# Tuning an antibody Fv against a Bdellovibrio Hsp90 ATPase activator homologue

The antibody covers a surface of helices, strands and loops on a Bdellovibrio protein containing an activator of Hsp90 ATPase homologue 1/2-like C-terminal domain. Part of this surface is rich in aspartate and glutamate, while a helical stretch presents aromatic, aliphatic and charged side chains.

Target sequence: MKDSIELSINLKASSGWIWNALTDRGELENWWSESVVLEPKVGGAFKEPWMDDEGDKQMASGKVVKLKKEQFITFTWREKSWPKTAVTECTFTIEDTGKERVLTLEHSGWDTLPAEIRAKTIKDFKVGWGYHLKELKSYLDD

Starting Fv: VH: QVQLVQSGAEVKKPGASVKVSCKAFGYTITQFPMHWVRQAPGQGLEWVGWIGGKSGRTNYAQKFQGRVTMTRDTSISTAYMELSRLRSDDTAVYYCARDTHATGALGIWGQGTMVTVSS VL: DIQMTQSPSSVSASVGDRVTIACRASESVRNFVNWYQQRPGKAPQLLIYAADNLKSGVPSRFSGSGSGTDFTLTINSLQPEDFATYYCQQNYRYRNTFGGGTKLEIK

Antibody residues are marked HC (heavy chain) or LC (light chain), and numbering is sequential along each chain. All structures and binding outcomes here are computed predictions, with no measurements behind them. Each variant is built on and compared with the current lead, initially the starting Fv.

## 1. Arginine at HC 55

Arginine in place of HC Ser55 leaves predicted affinity about the same. The serine, in CDR-H2, only grazes target Asn30 and Glu34, whereas arginine forms a salt bridge with target Glu29. The cost of desolvating and ordering a long side chain may cancel that attraction. Serine stays.

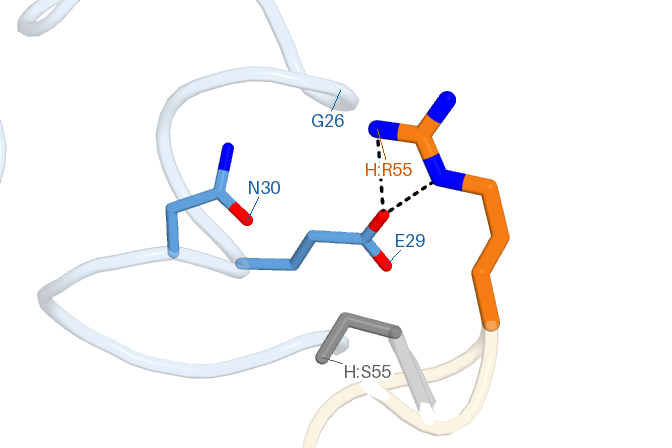
Arginine (orange) in place of HC Ser55 (gray), with target Gly26, Glu29 and Asn30 (blue). Only one of the repeated predictions is pictured each time, with dashes for its possible hydrogen bonds; the description keeps to bonds found in a majority of the models.

## 2. Histidine at HC 31

Histidine in place of HC Gln31 is expected to reduce affinity sharply. This CDR-H1 position trades a faint contact with target Glu34 for one with target Ser35, and HC Phe32 gains packing against target Met51. These contacts do not explain the loss. Glutamine is retained.

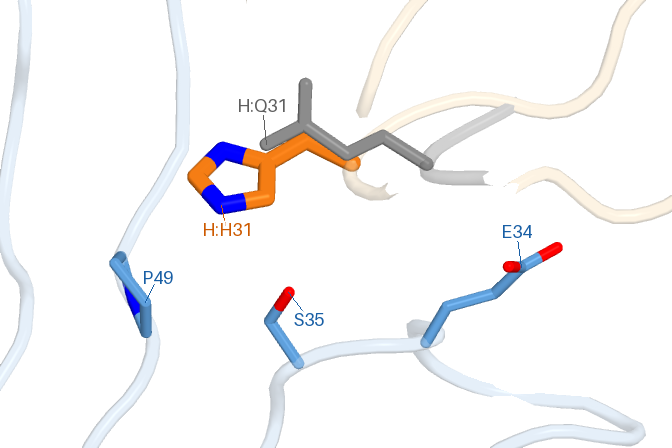
Histidine in place of HC Gln31, with target Glu34, Ser35 and Pro49.

## 3. Glutamate at HC 26

With glutamate in place of HC Gly26, predicted affinity is much lower. Both residues make only marginal contact from CDR-H1 to target Met51. The added negative charge may be repelled by the acidic run of target Asp52, Asp53 and Glu54, although no direct contact shows this. The change is dropped.

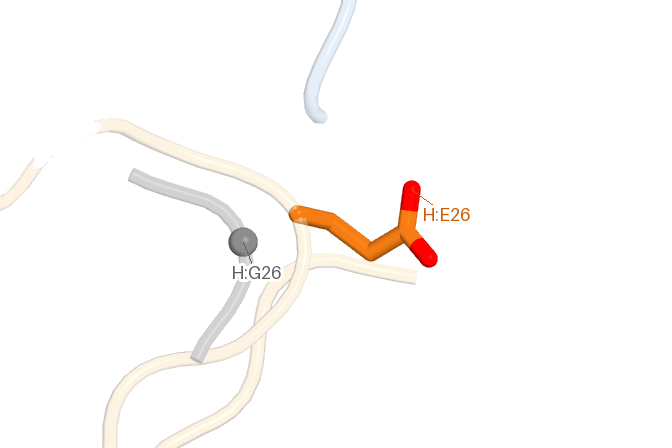
Glutamate in place of HC Gly26, with no target residue near enough to be drawn.

## 4. Methionine at HC 26

Methionine in place of HC Gly26 is predicted to improve binding. It lightly touches target Gly55 as well as Met51, and HC Arg98 gains a hydrogen bond to the backbone of target Met51. Because its own contacts are slight, this uncharged side chain may act indirectly, by settling nearby residues against the target. The variant becomes the current lead.

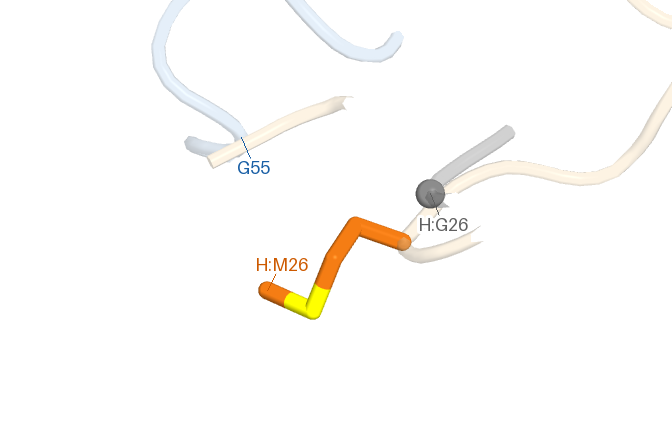
Methionine in place of HC Gly26, with target Gly55.

## 5. Leucine at HC 108

Leucine in place of HC Ile108 is predicted to be harmful. Isoleucine, in CDR-H3, rests against target Asp53, but leucine makes no lasting contact. Target Asp53 also loses its packing with HC Val2 and its hydrogen bond with HC Thr100, and the bond from HC Arg98 to target Met51 disappears. Moving a branch point seems enough to unsettle this cluster, so isoleucine stays.

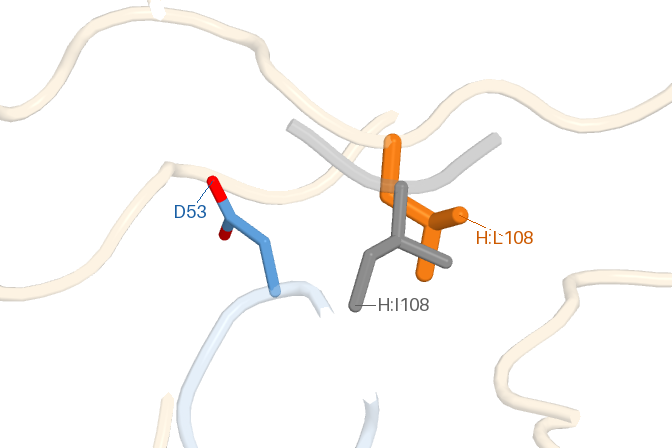
Leucine in place of HC Ile108, with target Asp53.

## 6. Tyrosine at HC 104

With tyrosine in place of HC Gly104, the Fv is far less likely to bind, by the model. The glycine, in CDR-H3, just reaches target Tyr131, while the variant cannot be placed reliably on the target. A large ring may not fit, or the loop may need glycine's backbone freedom. The current lead stands.

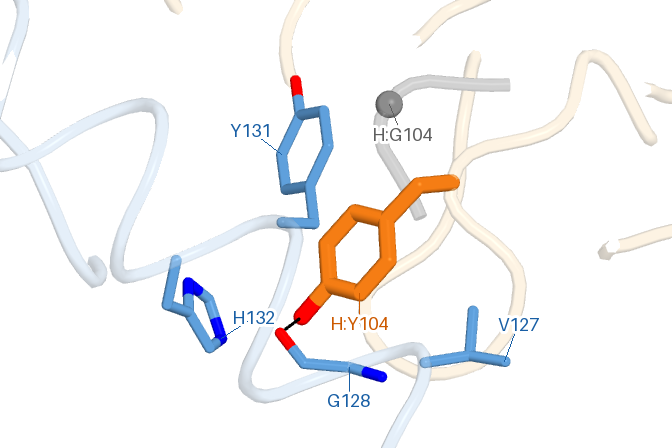
Tyrosine in place of HC Gly104, with target Val127, Gly128, Tyr131 and His132.

## 7. Glycine at HC 26 and valine at HC 103

Glycine in place of HC Met26, together with valine in place of HC Thr103, is predicted to impair binding severely. In the current lead, methionine brushes target Met51 and Gly55, and the CDR-H3 threonine brushes target Tyr131. The variant has no dependable binding geometry to compare. Undoing variant 4 probably contributes, but the effect of valine is not isolated. Neither change is kept.

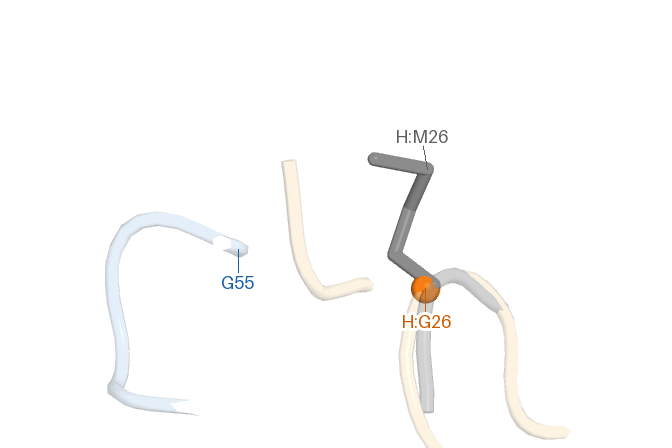
Glycine in place of HC Met26, with target Gly55, shown with the variant laid onto the earlier design's pose.

## 8. Tyrosine at LC 53

Tyrosine in place of LC Asn53 is expected to reduce affinity greatly. The asparagine, in CDR-L2, makes glancing contact with target Lys123 and Val127. With tyrosine, the position of the Fv becomes uncertain, so crowding against the helix is only a possible explanation. Asparagine remains.

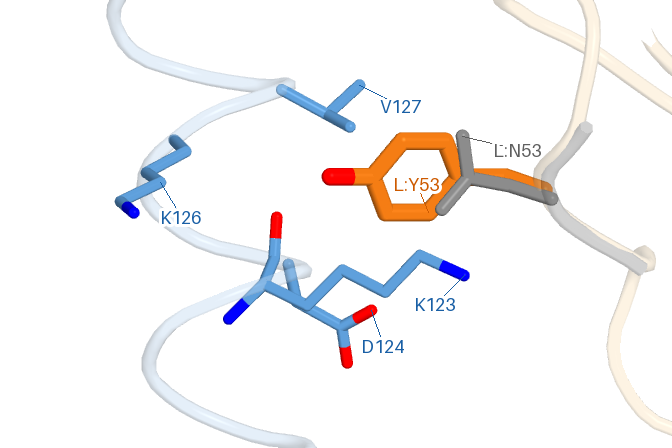
Tyrosine in place of LC Asn53, laid onto the earlier design's pose, with target Lys123, Asp124, Lys126 and Val127.

## 9. Arginine at HC 52

Arginine in place of HC Gly52 is expected to enhance affinity. Glycine hardly reaches target Glu34, but arginine extends from CDR-H2 to form salt bridges with target Glu34 and Glu135. It also hydrogen-bonds to the backbone of target Glu29 and Asn30 and packs against the latter. Elsewhere, LC Asp52 gains a salt bridge with target Lys123, while HC Gly53 and HC Lys54 lose backbone hydrogen bonds to target Glu34.

A guanidinium group offers both positive charge and hydrogen bond donors, which probably suits this oxygen-rich site well enough to outweigh the losses. The variant becomes the current lead.

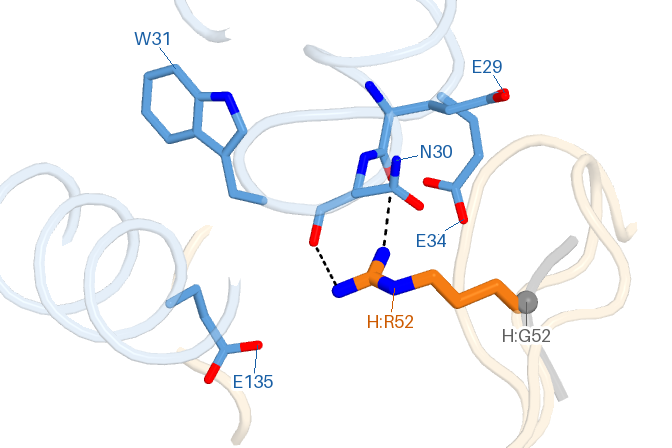
Arginine in place of HC Gly52, with target Glu29, Asn30, Trp31, Glu34 and Glu135.

## 10. Glutamine at HC 98 and leucine at LC 32

With glutamine in place of HC Arg98 and leucine in place of LC Phe32, predicted affinity is far lower. The CDR-H3 arginine pairs with target Asp53 and bonds to the backbone of target Met51, whereas glutamine holds no stable contact. The CDR-L1 phenylalanine lies across target Gly130, Tyr131 and Lys134, of which leucine keeps only Lys134.

HC Gln31 gains packing with target Trp50, but HC Val2 leaves target Asp53, and HC Arg52 loses its bonds to target Glu29 and Glu34. The missing charge, the missing ring or both could be responsible. Both changes are discarded.

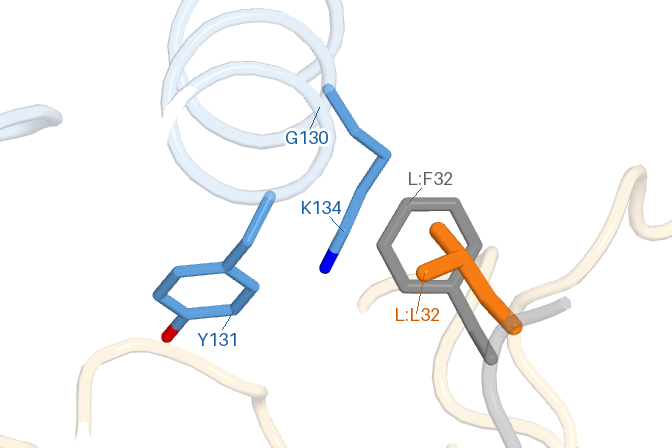
Leucine in place of LC Phe32, with target Gly130, Tyr131 and Lys134.

## 11. Asparagine at HC 104

Asparagine in place of HC Gly104 is predicted to be very harmful. It packs against target Tyr131, which glycine only skims, and LC Tyr49 gains a hydrogen bond to target Asp124. However, HC Ala102 comes off target His132, and HC Arg98 loses its bond to target Met51. Together with variant 6, this suggests that a side chain here disturbs the seating of CDR-H3. Glycine stays.

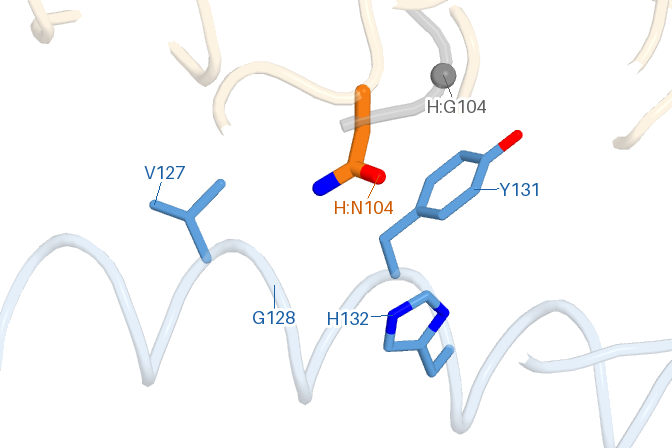
Asparagine in place of HC Gly104, with target Val127, Gly128, Tyr131 and His132.

## 12. Leucine at HC 26

Leucine in place of HC Met26 is predicted to be harmless, though no better. It keeps the faint contact with target Met51 and gives up the one with target Gly55. Either nonpolar side chain appears to serve, and the current lead keeps methionine.

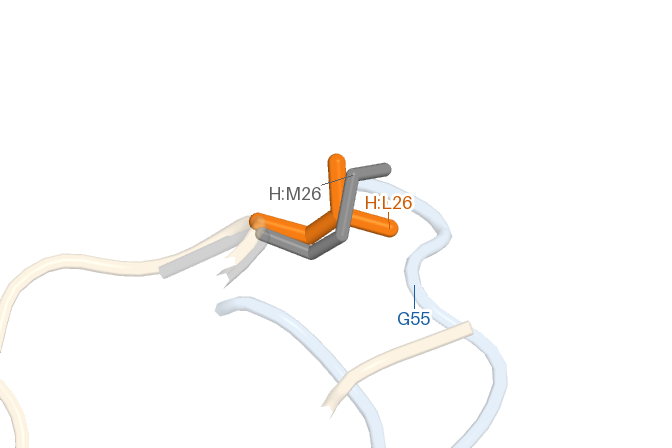
Leucine in place of HC Met26, with target Gly55.

## 13. Arginine at HC 55 and glutamate at HC 99

Arginine in place of HC Ser55, combined with glutamate in place of HC Asp99, is predicted to be helpful. Where serine grazes target Glu29 and Asn30, arginine packs against target Gly26 and Glu29 and makes a backbone hydrogen bond to the latter. In CDR-H3, aspartate scarcely contacts target Asp53 and Tyr131, while the longer glutamate hydrogen-bonds to that tyrosine.

Hydrogen bonds also appear from HC Thr30 to target Glu34, and from HC Gln31 to target Ser35 and the backbone of target Pro49. The salt bridges from HC Arg52 to target Glu34 and from HC Lys54 to target Glu29 are lost, as is the backbone hydrogen bond from LC Tyr92 to target Lys134.

Arginine alone is neutral in variant 1, but on a different background, so neither change can take sole credit. Both pass into the current lead.

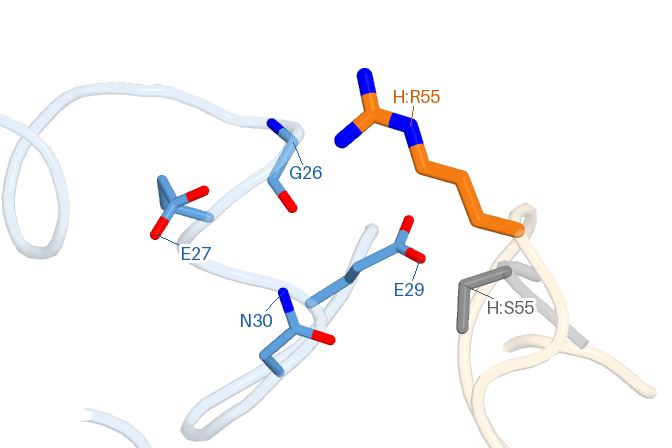
Arginine in place of HC Ser55, with target Gly26, Glu27, Glu29 and Asn30.

## 14. Tryptophan at LC 52

Tryptophan in place of LC Asp52 has little effect on predicted affinity. A salt bridge from CDR-L2 to target Lys123 gives way to a light touch, suggesting that this ion pair contributes little overall. Aspartate is retained.

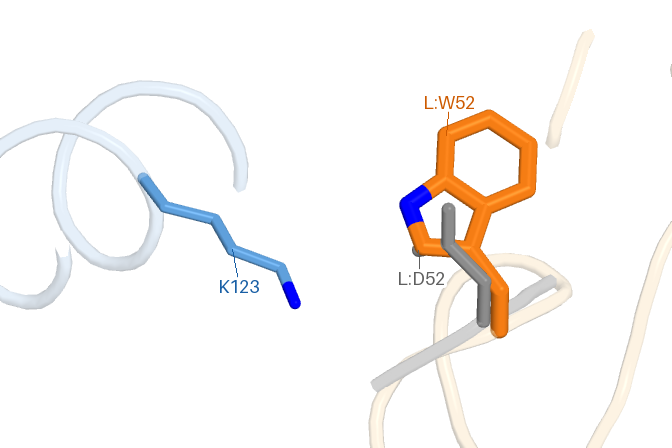
Tryptophan in place of LC Asp52, with target Lys123.

## 15. Tyrosine at HC 54 and aspartate at LC 91

With tyrosine in place of HC Lys54 and aspartate in place of LC Asn91, the Fv is about as likely to bind, by the model. Tyrosine removes a positive charge near target Arg25 but gives up lysine's packing against target Glu34. Backbone hydrogen bonds are present before and after, from HC 54 to target Glu29 and Glu34 and from LC 91, in CDR-L3, to target Lys134. Such bonds may explain the tolerance, although the changes could also offset each other. Neither is adopted.

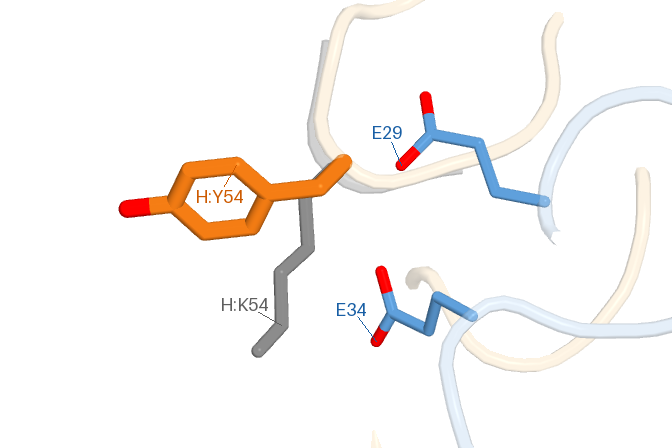
Tyrosine in place of HC Lys54, with target Glu29 and Glu34.

## 16. Methionine at HC 108

Methionine in place of HC Ile108 is expected to leave affinity essentially unchanged. Like isoleucine, it packs against target Asp53. HC Val2 shifts from target Asp53 to Gly55, and HC Gln31 loses its bond to target Pro49. Flexible methionine can apparently preserve a contact that leucine cannot. Isoleucine stays.

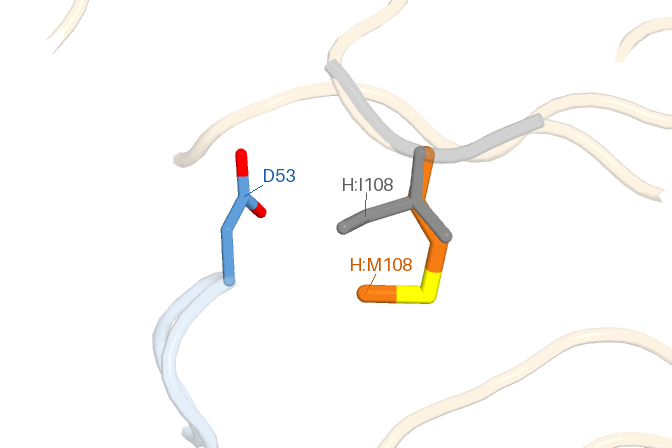
Methionine in place of HC Ile108, with target Asp53.

## What the target wants from a binder

The best design overall is variant 13, which carries HC Met26, Arg52, Arg55 and Glu99. Its predicted affinity is far higher than that of the starting Fv, and its interface is modelled with confidence.

Final Fv: VH: QVQLVQSGAEVKKPGASVKVSCKAFMYTITQFPMHWVRQAPGQGLEWVGWIRGKRGRTNYAQKFQGRVTMTRDTSISTAYMELSRLRSDDTAVYYCARETHATGALGIWGQGTMVTVSS VL: DIQMTQSPSSVSASVGDRVTIACRASESVRNFVNWYQQRPGKAPQLLIYAADNLKSGVPSRFSGSGSGTDFTLTINSLQPEDFATYYCQQNYRYRNTFGGGTKLEIK

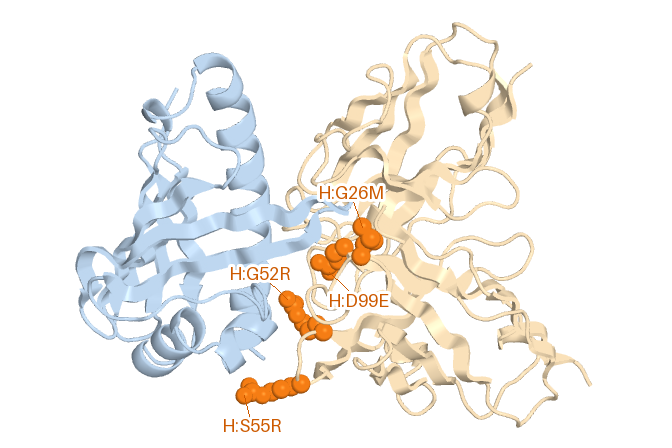
The final complex, with the target pale blue, the Fv pale orange and side chains that differ from the start as orange spheres.

The predictions favor well-placed positive charge against the acidic patches. HC Arg52 pairs with target Glu135 and bonds to the target backbone, while HC Arg98 and LC Lys55 pair with target Asp53. HC Thr100 hydrogen-bonds to the same aspartate, and isoleucine or methionine at HC 108 packs against it. Also favored are methionine or leucine at HC 26, glutamine at HC 31, and HC Arg55 together with HC Glu99.

Along the helix from target Val127 to Ser138, the modelled interface relies on packing by LC Phe32, Tyr49, Tyr92 and Tyr94 and by the small LC Ala50 and HC Ala102, although none is varied alone. Beside it, the predictions favor glycine at HC 104 and asparagine at LC 53.

They argue against glutamate at HC 26, histidine at HC 31, leucine at HC 108, tyrosine at LC 53, tyrosine or asparagine at HC 104, and the paired changes of variants 7 and 10. An added contact is not enough by itself to raise predicted affinity, and it has to be weighed against what happens across the rest of the interface.